# A helical minibinder against a folate pathway enzyme

The starting design is a 63-residue minibinder that lays two helices and their connecting loop against 2-amino-4-hydroxy-6-hydroxymethyldihydropteridine pyrophosphokinase from Corallincola.

Target: MSSYYLCSIGSNIDPELHVEQVITELVTRFGRVTLSPFIYTDPVGIASQRRFLNALFWFNTAQPEGAVKAQFNALEKSHGRDRSDSERSVKDRTLDLDIIAVSATPQFEAPSESYLQPIVQSLFADQALPVGVEFAELNVAGLKLGNRATAVDLDPTTRHISISD

Starting binder: MKKLKKINLPKETREAMKEFVEKRLEIIDKKKAKINKEGNDMDEYIYLMDLSFALNDLLDMLD

Here is the predicted structure of the unmutated complex.
């Protein structure tokens, strides 16, 4: 039996690099992944001065929730071995993956986190993104994405990543 | 999820092995980044990703 997973992704250490890589890695692990636009958000609290890059994503899998969480933990661990930053604060994250909701259908309640609201308005209320929101320009396997909702897939025959809007 | 046993070797040996593994992971990270920027054939990327996961497991065993 398969389930739909609504998830969040965030990074504030080399965020474009880590996000570009994890998109590829998510697609290889879970198949087709649908991504929201990626936005930069200001840091909260005193512990970090680095901007976060944030988005929502979702996919369908027959894997149980425990296995999905374990794979997210392994991905975070693989990305968390920053070999060069000795001044990293407790709040800094190379990669943060969270499961927000699990559903039998591809329908979810809108997340309530304030920093996600520009994305939520676009995805759940069919509203244009607010003026002044800065989008990422990401390069995944030579394909540009980040400023719009995008589905990413891996062709099982060619082993090439493709995107669709 | 695998349950990993710790490797029972002298501290100096474990630290030397960790350093070697960490250097290999650094090289792998650079290769993955290059493939993801410059190409769209994911066979090598998948191989490197799986190798990276195994090497990170080894680091845990060496702690």
């Amino acid at each position: 039996m398969s389930s739909y997973y609504l998830c969040s992704i965030g990074s504030n250490i080399d965020p474009e690099l880590h996000v570009e890589q994890v998109i590829t890695e998510l697609v290889t692990r879970f198949g087709r992944v649908t991504l929201s636009p990626f936005i930069y958000t200001d840091p909260v609290g005193i512990a970090s001065q680095r901007r976060f890059l944030n988005a929502l994503f979702w996919f369908n899998t027959a894997q149980p929730e425990g296995a999905v969480k374990a794979q997210f933990n392994a991905l975070e661990k693989s990305h968390g071995r920053d070999r060069s930053d000795s001044e990293r604060s407790v709040k800094d994250r190379t990669l943060d993956l969270d499961i927000i909701a699990v559903s039998a259908t591809p329908q979810f309640e809108a997340p309530s986190e304030s920093y996600l609201q520009p994305i939520v308005q676009s995805l759940f209320a069919d509203q244009a993104l607010p003026v002044g929101v800065e989008f990422a320009e990401l390069n995944v396997a030579g394909l540009k994405l980040g400023n719009r909702a995008t589905a990413v897939d891996l062709d099982p025959t060619t082993r090439h990543i493709s995107i669709s809007d | 999820m695998k349950k990993l046993k710790k490797i029972n070797l002298p501290k100096e040996t474990r630290e030397a092995m960790k350093e070697f593994v960490e250097k290999r992971l650094e090289i792998i990270d650079k290769k993955k980044a290059k493939i993801n920027k410059e190409g769209n054939d994911m066979d090598e990327y998948i191989y490197l990703m799986d190798l990276s996961f195994a090497l990170n497991d080894l680091l845990d065993m060496l702690d």

The binder's first helix meets target Glu20, Thr24 and Glu25, its loop sits by target Ala141 and Ile161, and its second helix runs from target Arg159 past Arg29 to Lys77. All structures and binding changes here are computed, not measured. Each step mutates the best binder so far, called the template.

## Both helices and their polar contacts

Step 1 changes Asn36 to Asp and Tyr45 to Phe. Asn36 hydrogen-bonds to target Glu20, Thr24 and Ala141, and Tyr45 to target Glu25. Predicted binding is greatly reduced, with no reliable pose. Adding an acid near two glutamates while removing a hydroxyl probably suits this patch badly.

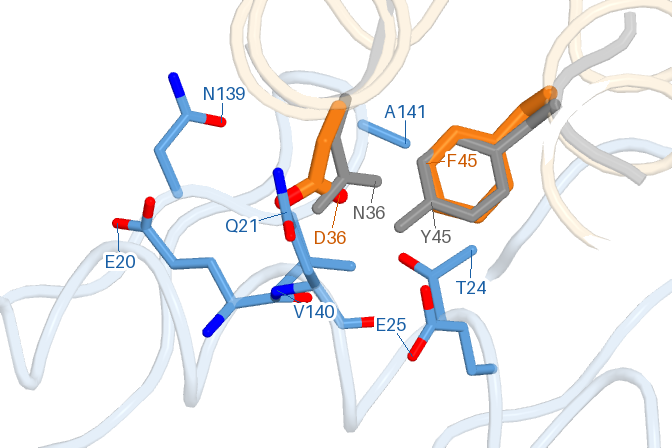
Asn36 to Asp and Tyr45 to Phe, overlaid on the earlier pose near target Glu20 and Glu25, with old side chains gray, new ones orange and target residues blue. Only one of the repeated predictions is pictured each time, with dashes for its possible hydrogen bonds; the text follows the consensus of the predictions, so the two can differ.

Step 2 changes Glu22 and Glu26, neither in steady contact, to Asp, and the hydrogen-bonding Asn36 to His. The variant outperforms in silico and becomes the template. Both aspartates form salt bridges with target Arg81. His36 keeps hydrogen bonds to target Glu20 and Thr24 and packs against them, Gln21 and Val140. Either gain may outweigh the contacts lost by binder Asn40.

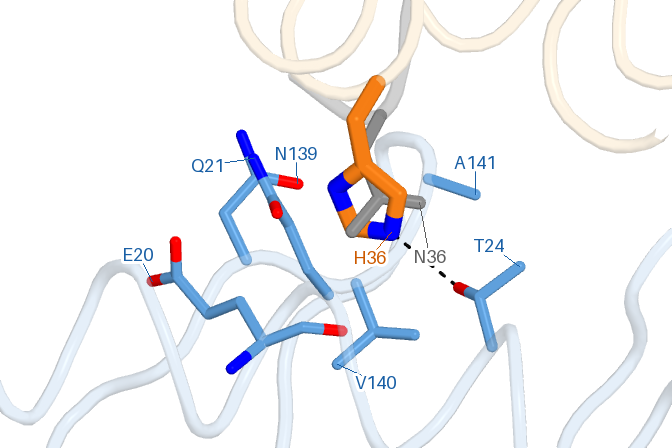
Asn36 to His among target Glu20, Gln21, Thr24 and Val140.

Step 3 changes Asp43, salt-bridged to target Arg159, to Gln, and Ile46, against target Thr28 and Arg159, to Leu. The pair is predicted to be strongly deleterious. No dependable pose emerges to show why.

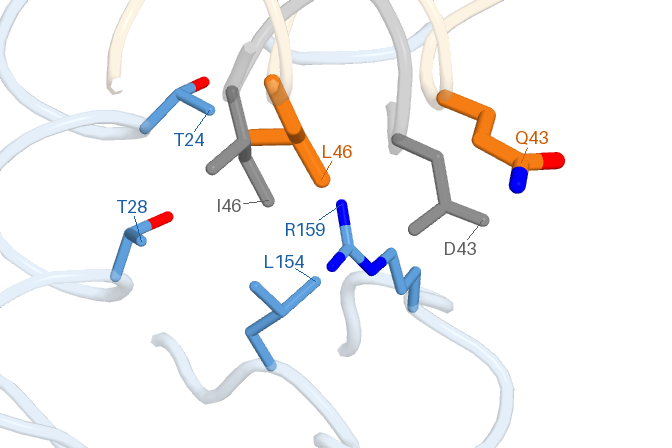
Asp43 to Gln and Ile46 to Leu near target Thr28 and Arg159.

Step 4 combines Lys32 to Met, Ala33 to His and Asn56 to Tyr. The originals respectively pair with target Glu25, graze Leu17 and Gln21, and rest on Lys77. This is a far poorer predicted binder, with uncertain placement. The lost charge or the added bulk could be responsible.

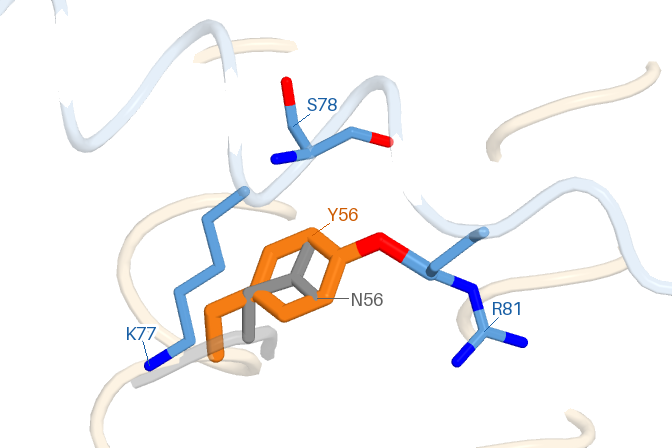
Asn56 to Tyr beside target Lys77, Ser78 and Arg81.

Step 5 makes His36 to Gln, Asp43 to Glu and Phe53 to Glu. His36 sits on target Glu20, Asp43 pairs with Arg159, and Phe53 covers target Arg29, Ala74, Leu75 and Ser78. The variant badly underperforms in silico and finds no clear pose. A carboxylate on that partly nonpolar patch is one plausible cost.

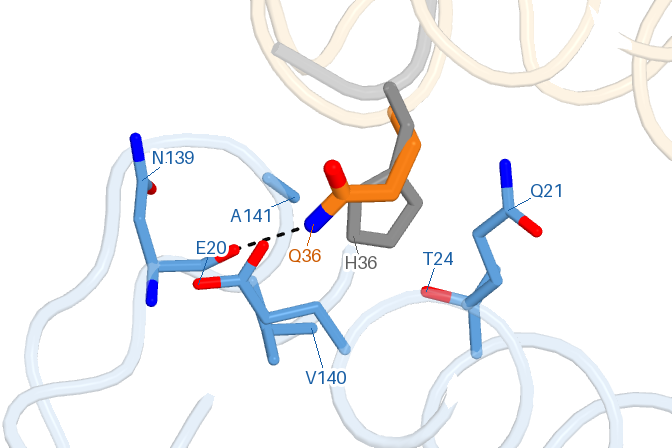
His36 to Gln near target Glu20, Gln21 and Thr24.

Step 6 changes Met1 to Arg, Ala33 to His and Asp60 to Asn. Met1 brushes target Ala70, Ala33 grazes target Leu17 and Gln21, and Asp60 pairs with target Lys77. Predicted binding is sharply reduced, leaving the pose unresolved. Neutral Asn cannot keep the salt bridge, which may contribute.

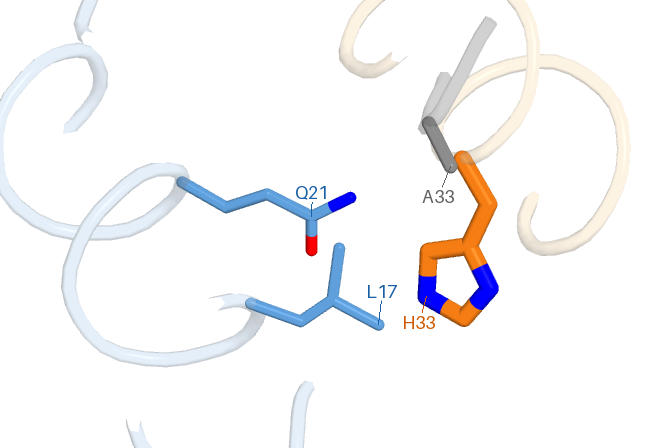
Ala33 to His beside target Leu17 and Gln21.

## Along the target helix from Ala74 to Arg81

Step 7 turns Asp22 and Asp26, both partners of target Arg81, to Tyr, and Phe53, over target Ala74 and Leu75, to Leu. The set is predicted to be highly deleterious. The tyrosines lean on target Arg81 and Arg83, while Leu53 reaches only Ala74. This packing apparently cannot replace the salt bridges and the ring's coverage.

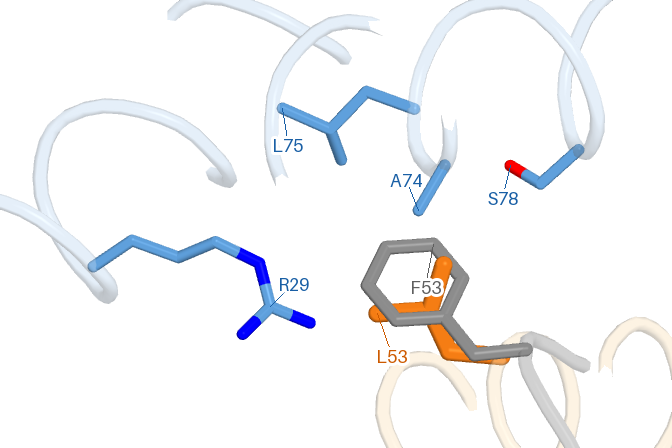
Phe53 to Leu near target Arg29, Ala74, Leu75 and Ser78.

Step 8 changes Asp26, paired with target Arg81, to Glu, and Asn56, against target Lys77, to Val. The result is a much poorer predicted binder without a trustworthy pose. The longer acid may fit less well, and valine tends to weaken helices.

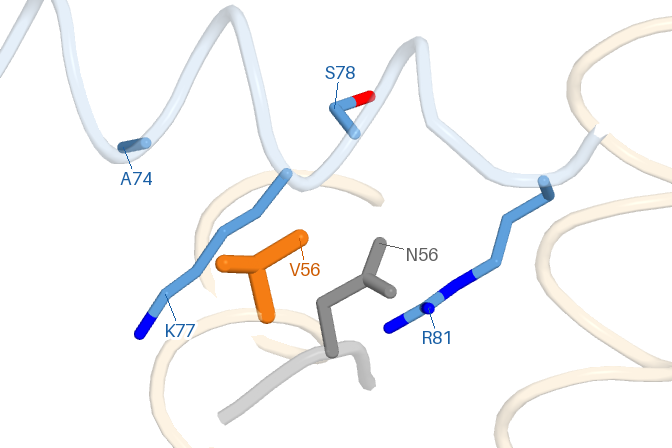
Asn56 to Val near target Lys77 and Ser78.

Step 9 makes Asp22 to Ser, Met42 to Trp and Asp60 to Arg, at positions touching target Arg81, Ala141 and Lys77 respectively. Predicted binding is heavily reduced, and no pose is convincing. Removing acids that face basic residues, and reversing one charge, is a likely cause.

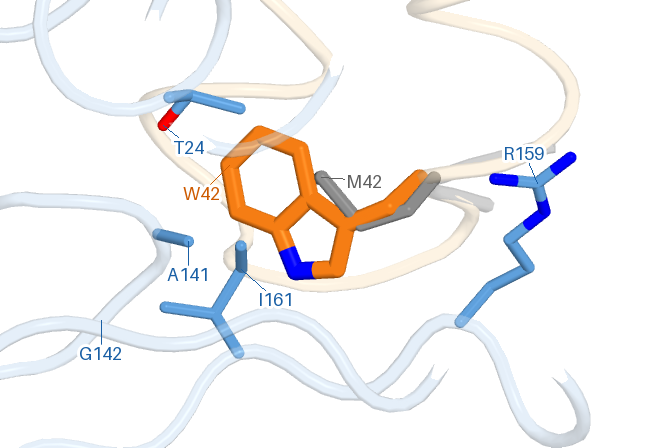
Met42 to Trp, overlaid on the earlier pose near target Ala141, Arg159 and Ile161.

Step 10 swaps two side chains, Met49 to Phe and Phe53 to Met. Met49 lies on target Glu25 and Thr28, and Phe53 on the patch around target Ala74. Predicted binding is improved, making this the template. Phe49 keeps its predecessor's contacts and adds target Arg29 and Leu75, while Met53 covers Ala74 and Leu75. The ring seems better placed at 49, though neither mutation is tested alone.

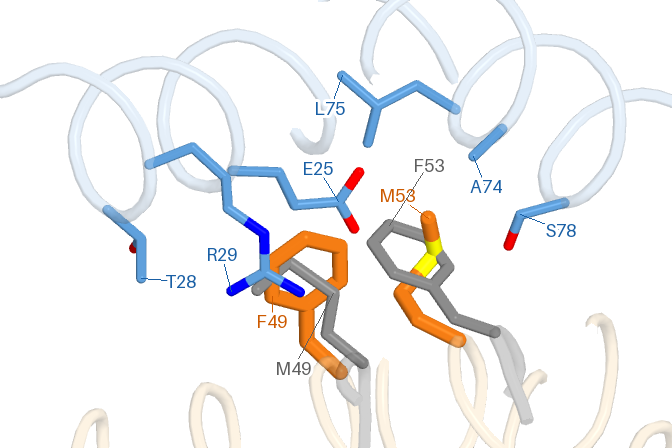
Met49 to Phe and Phe53 to Met against target Thr28, Arg29, Ala74 and Leu75.

## The target's Glu20 patch and surrounding arginines

Step 11 combines Ala33 to Val, His36 to Arg and Ser52 to Asp. His36 bonds to target Glu20 and Thr24, while Ala33 and Ser52 only skim the surface. The variant underperforms severely in silico and cannot be placed reliably. Arginine may be too long for the histidine's niche.

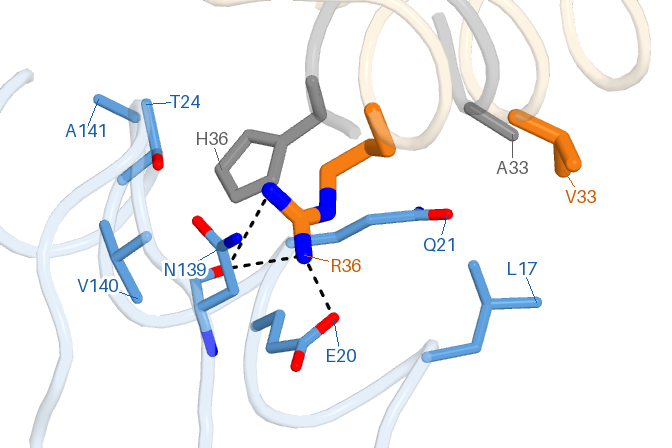
His36 to Arg and Ala33 to Val near target Leu17, Glu20 and Gln21.

Step 12 changes Asp26, paired with target Arg81, to Ser, and Ile46, now against target Leu154 and Arg159, to Val. Predicted binding is much reduced. Ser26 has no lasting contact, and Val46 touches target Thr28 instead. Both the lost charge and the shorter reach may matter.

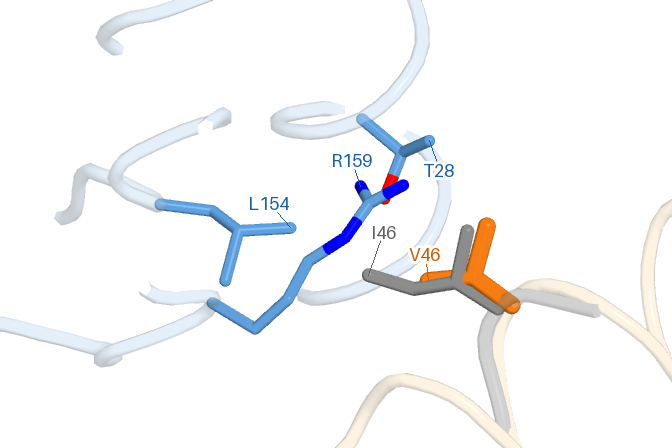
Ile46 to Val among target Thr28, Leu154 and Arg159.

Step 13 makes His36 to Asn, Asp43 to Ser and Met53 to Phe, at contacts with target Glu20, Arg159 and Ala74 respectively. This is a far poorer predicted binder. Asn36 makes hydrogen bonds but lacks the histidine's packing, Ser43 touches Arg159 without a salt bridge, and Phe53 keeps the methionine's contacts. The lost packing at 36 is a reasonable suspect.

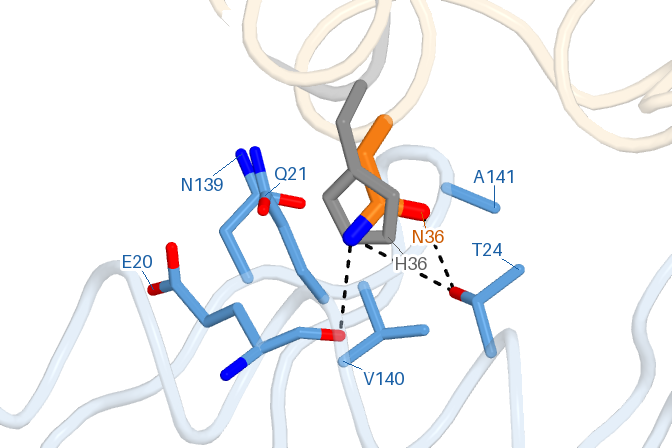
His36 to Asn near target Glu20, Thr24 and Ala141.

Step 14 changes Ala33, grazing target Leu17 and Gln21, to Glu, and Asp50, paired with target Arg29, to Glu. The pair is predicted to be roughly neutral, so the template stays. Glu50 keeps the salt bridge and Glu33 rests on Leu17, but binder His36 loses target Thr24. Gains and losses may cancel.

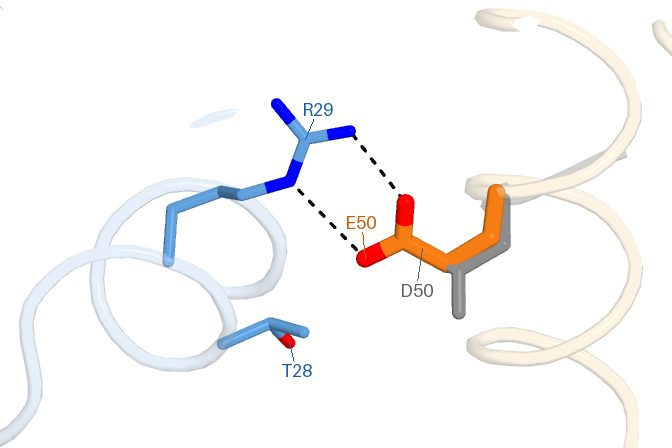
Asp50 to Glu beside target Thr28 and Arg29.

Step 15 makes Leu25 to Val, Asp26 to His and Leu59 to Tyr. All three originals meet target Arg81, through packing, a salt bridge and a faint touch respectively. The set is predicted to be strongly deleterious, with no settled pose, perhaps because the arginine loses an acidic partner and some nonpolar support.

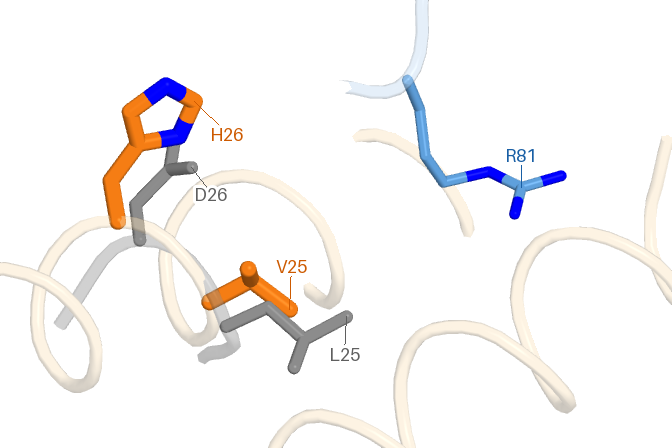
Leu25 to Val and Asp26 to His around target Arg81.

Step 16 combines Ala33 to Glu, Asp43 to Lys and Asn56 to Leu. Asp43 pairs with target Arg159, Ala33 grazes target Leu17 and Gln21, and Asn56 now just brushes target Ser78 and Arg81. The variant is a better predicted binder and becomes the template. Leu56 packs against Ser78, Glu33 against Leu17, and binder Tyr45 gains a hydrogen bond to Gln21. Lys43 still lies along Arg159 despite their like charges, so that salt bridge appears dispensable here. The new packing may compensate.

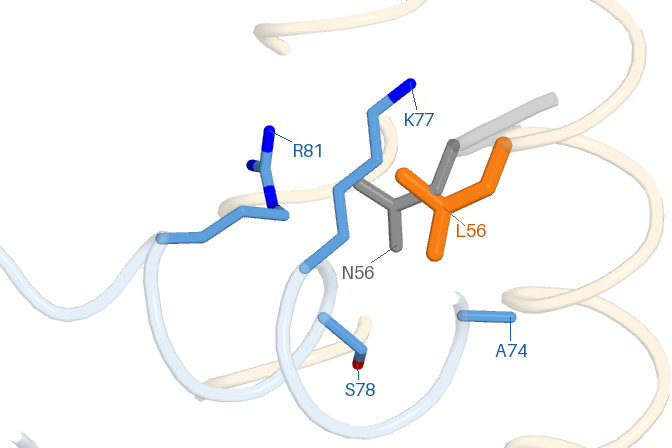
Asn56 to Leu near target Lys77, Ser78 and Arg81.

Step 17 makes Glu33 to Ala, His36 to Phe and Met53 to Leu. Glu33 rests on target Leu17, His36 hydrogen-bonds to target Glu20, and Met53 now only skims the area around target Ala74. Predicted binding is greatly reduced. Ala33 loses Leu17, Leu53 touches Ala74, and Phe36 packs but cannot make the hydrogen bond. Binder Lys32 and Tyr45 also lose polar contacts, suggesting wider disruption.

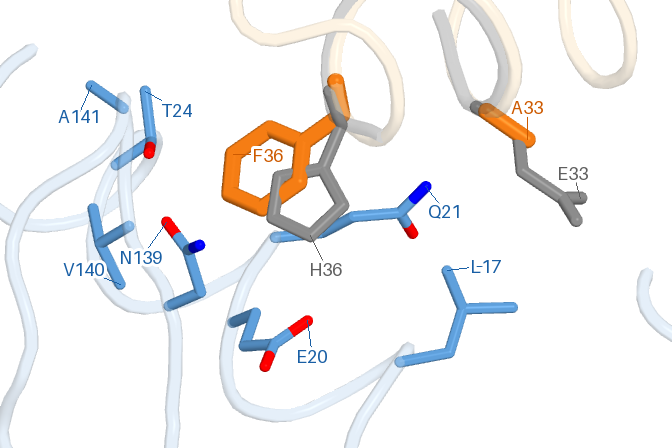
His36 to Phe and Glu33 to Ala near target Leu17, Glu20 and Gln21.

## What this target wants

The best design comes from step 16 and carries the mutations of steps 2 and 10 as well. It is a far better predicted binder than the start, with a confidently modelled interface.

Final binder: MKKLKKINLPKETREAMKEFVDKRLDIIDKKKEKIHKEGNDMKEYIYLFDLSMALLDLLDMLD

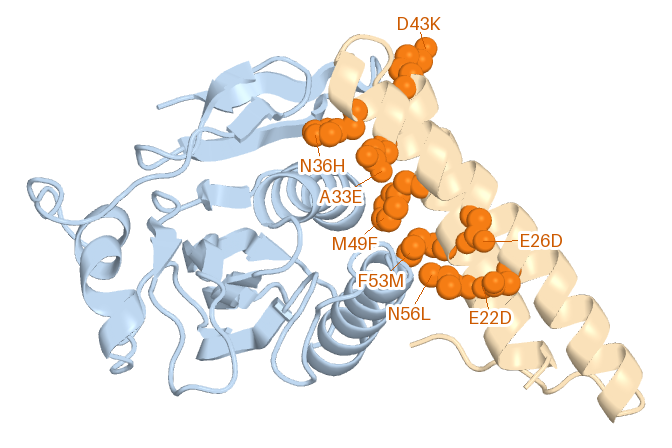
The final complex, with the target pale blue, the binder pale orange and side chains that differ from the start as orange spheres.

On the binder's first helix, the predictions favor short acids around target Arg81, supplied by Asp22, Asp26 and Asp29, with Leu25 packing alongside. They also favor Lys32 opposite target Glu25, and His36, which both packs and hydrogen-bonds at target Glu20.

On the second helix, they favor Tyr45 bonding to target Gln21 and Glu25, followed by a nonpolar stripe: Ile46 on target Leu154, Phe49 reaching target Leu75 with Met53 nearby, and Leu56 on target Ser78. Acids at binder positions 50 and 60 complement target Arg29 and Lys77, while position 43 need not be acidic.

The predictions disfavor variants that remove the acids facing target Arg81 or Lys77, replace binder His36 or Ile46, or put a charge at position 53. Because every step changes several residues, these preferences are inferred from combinations.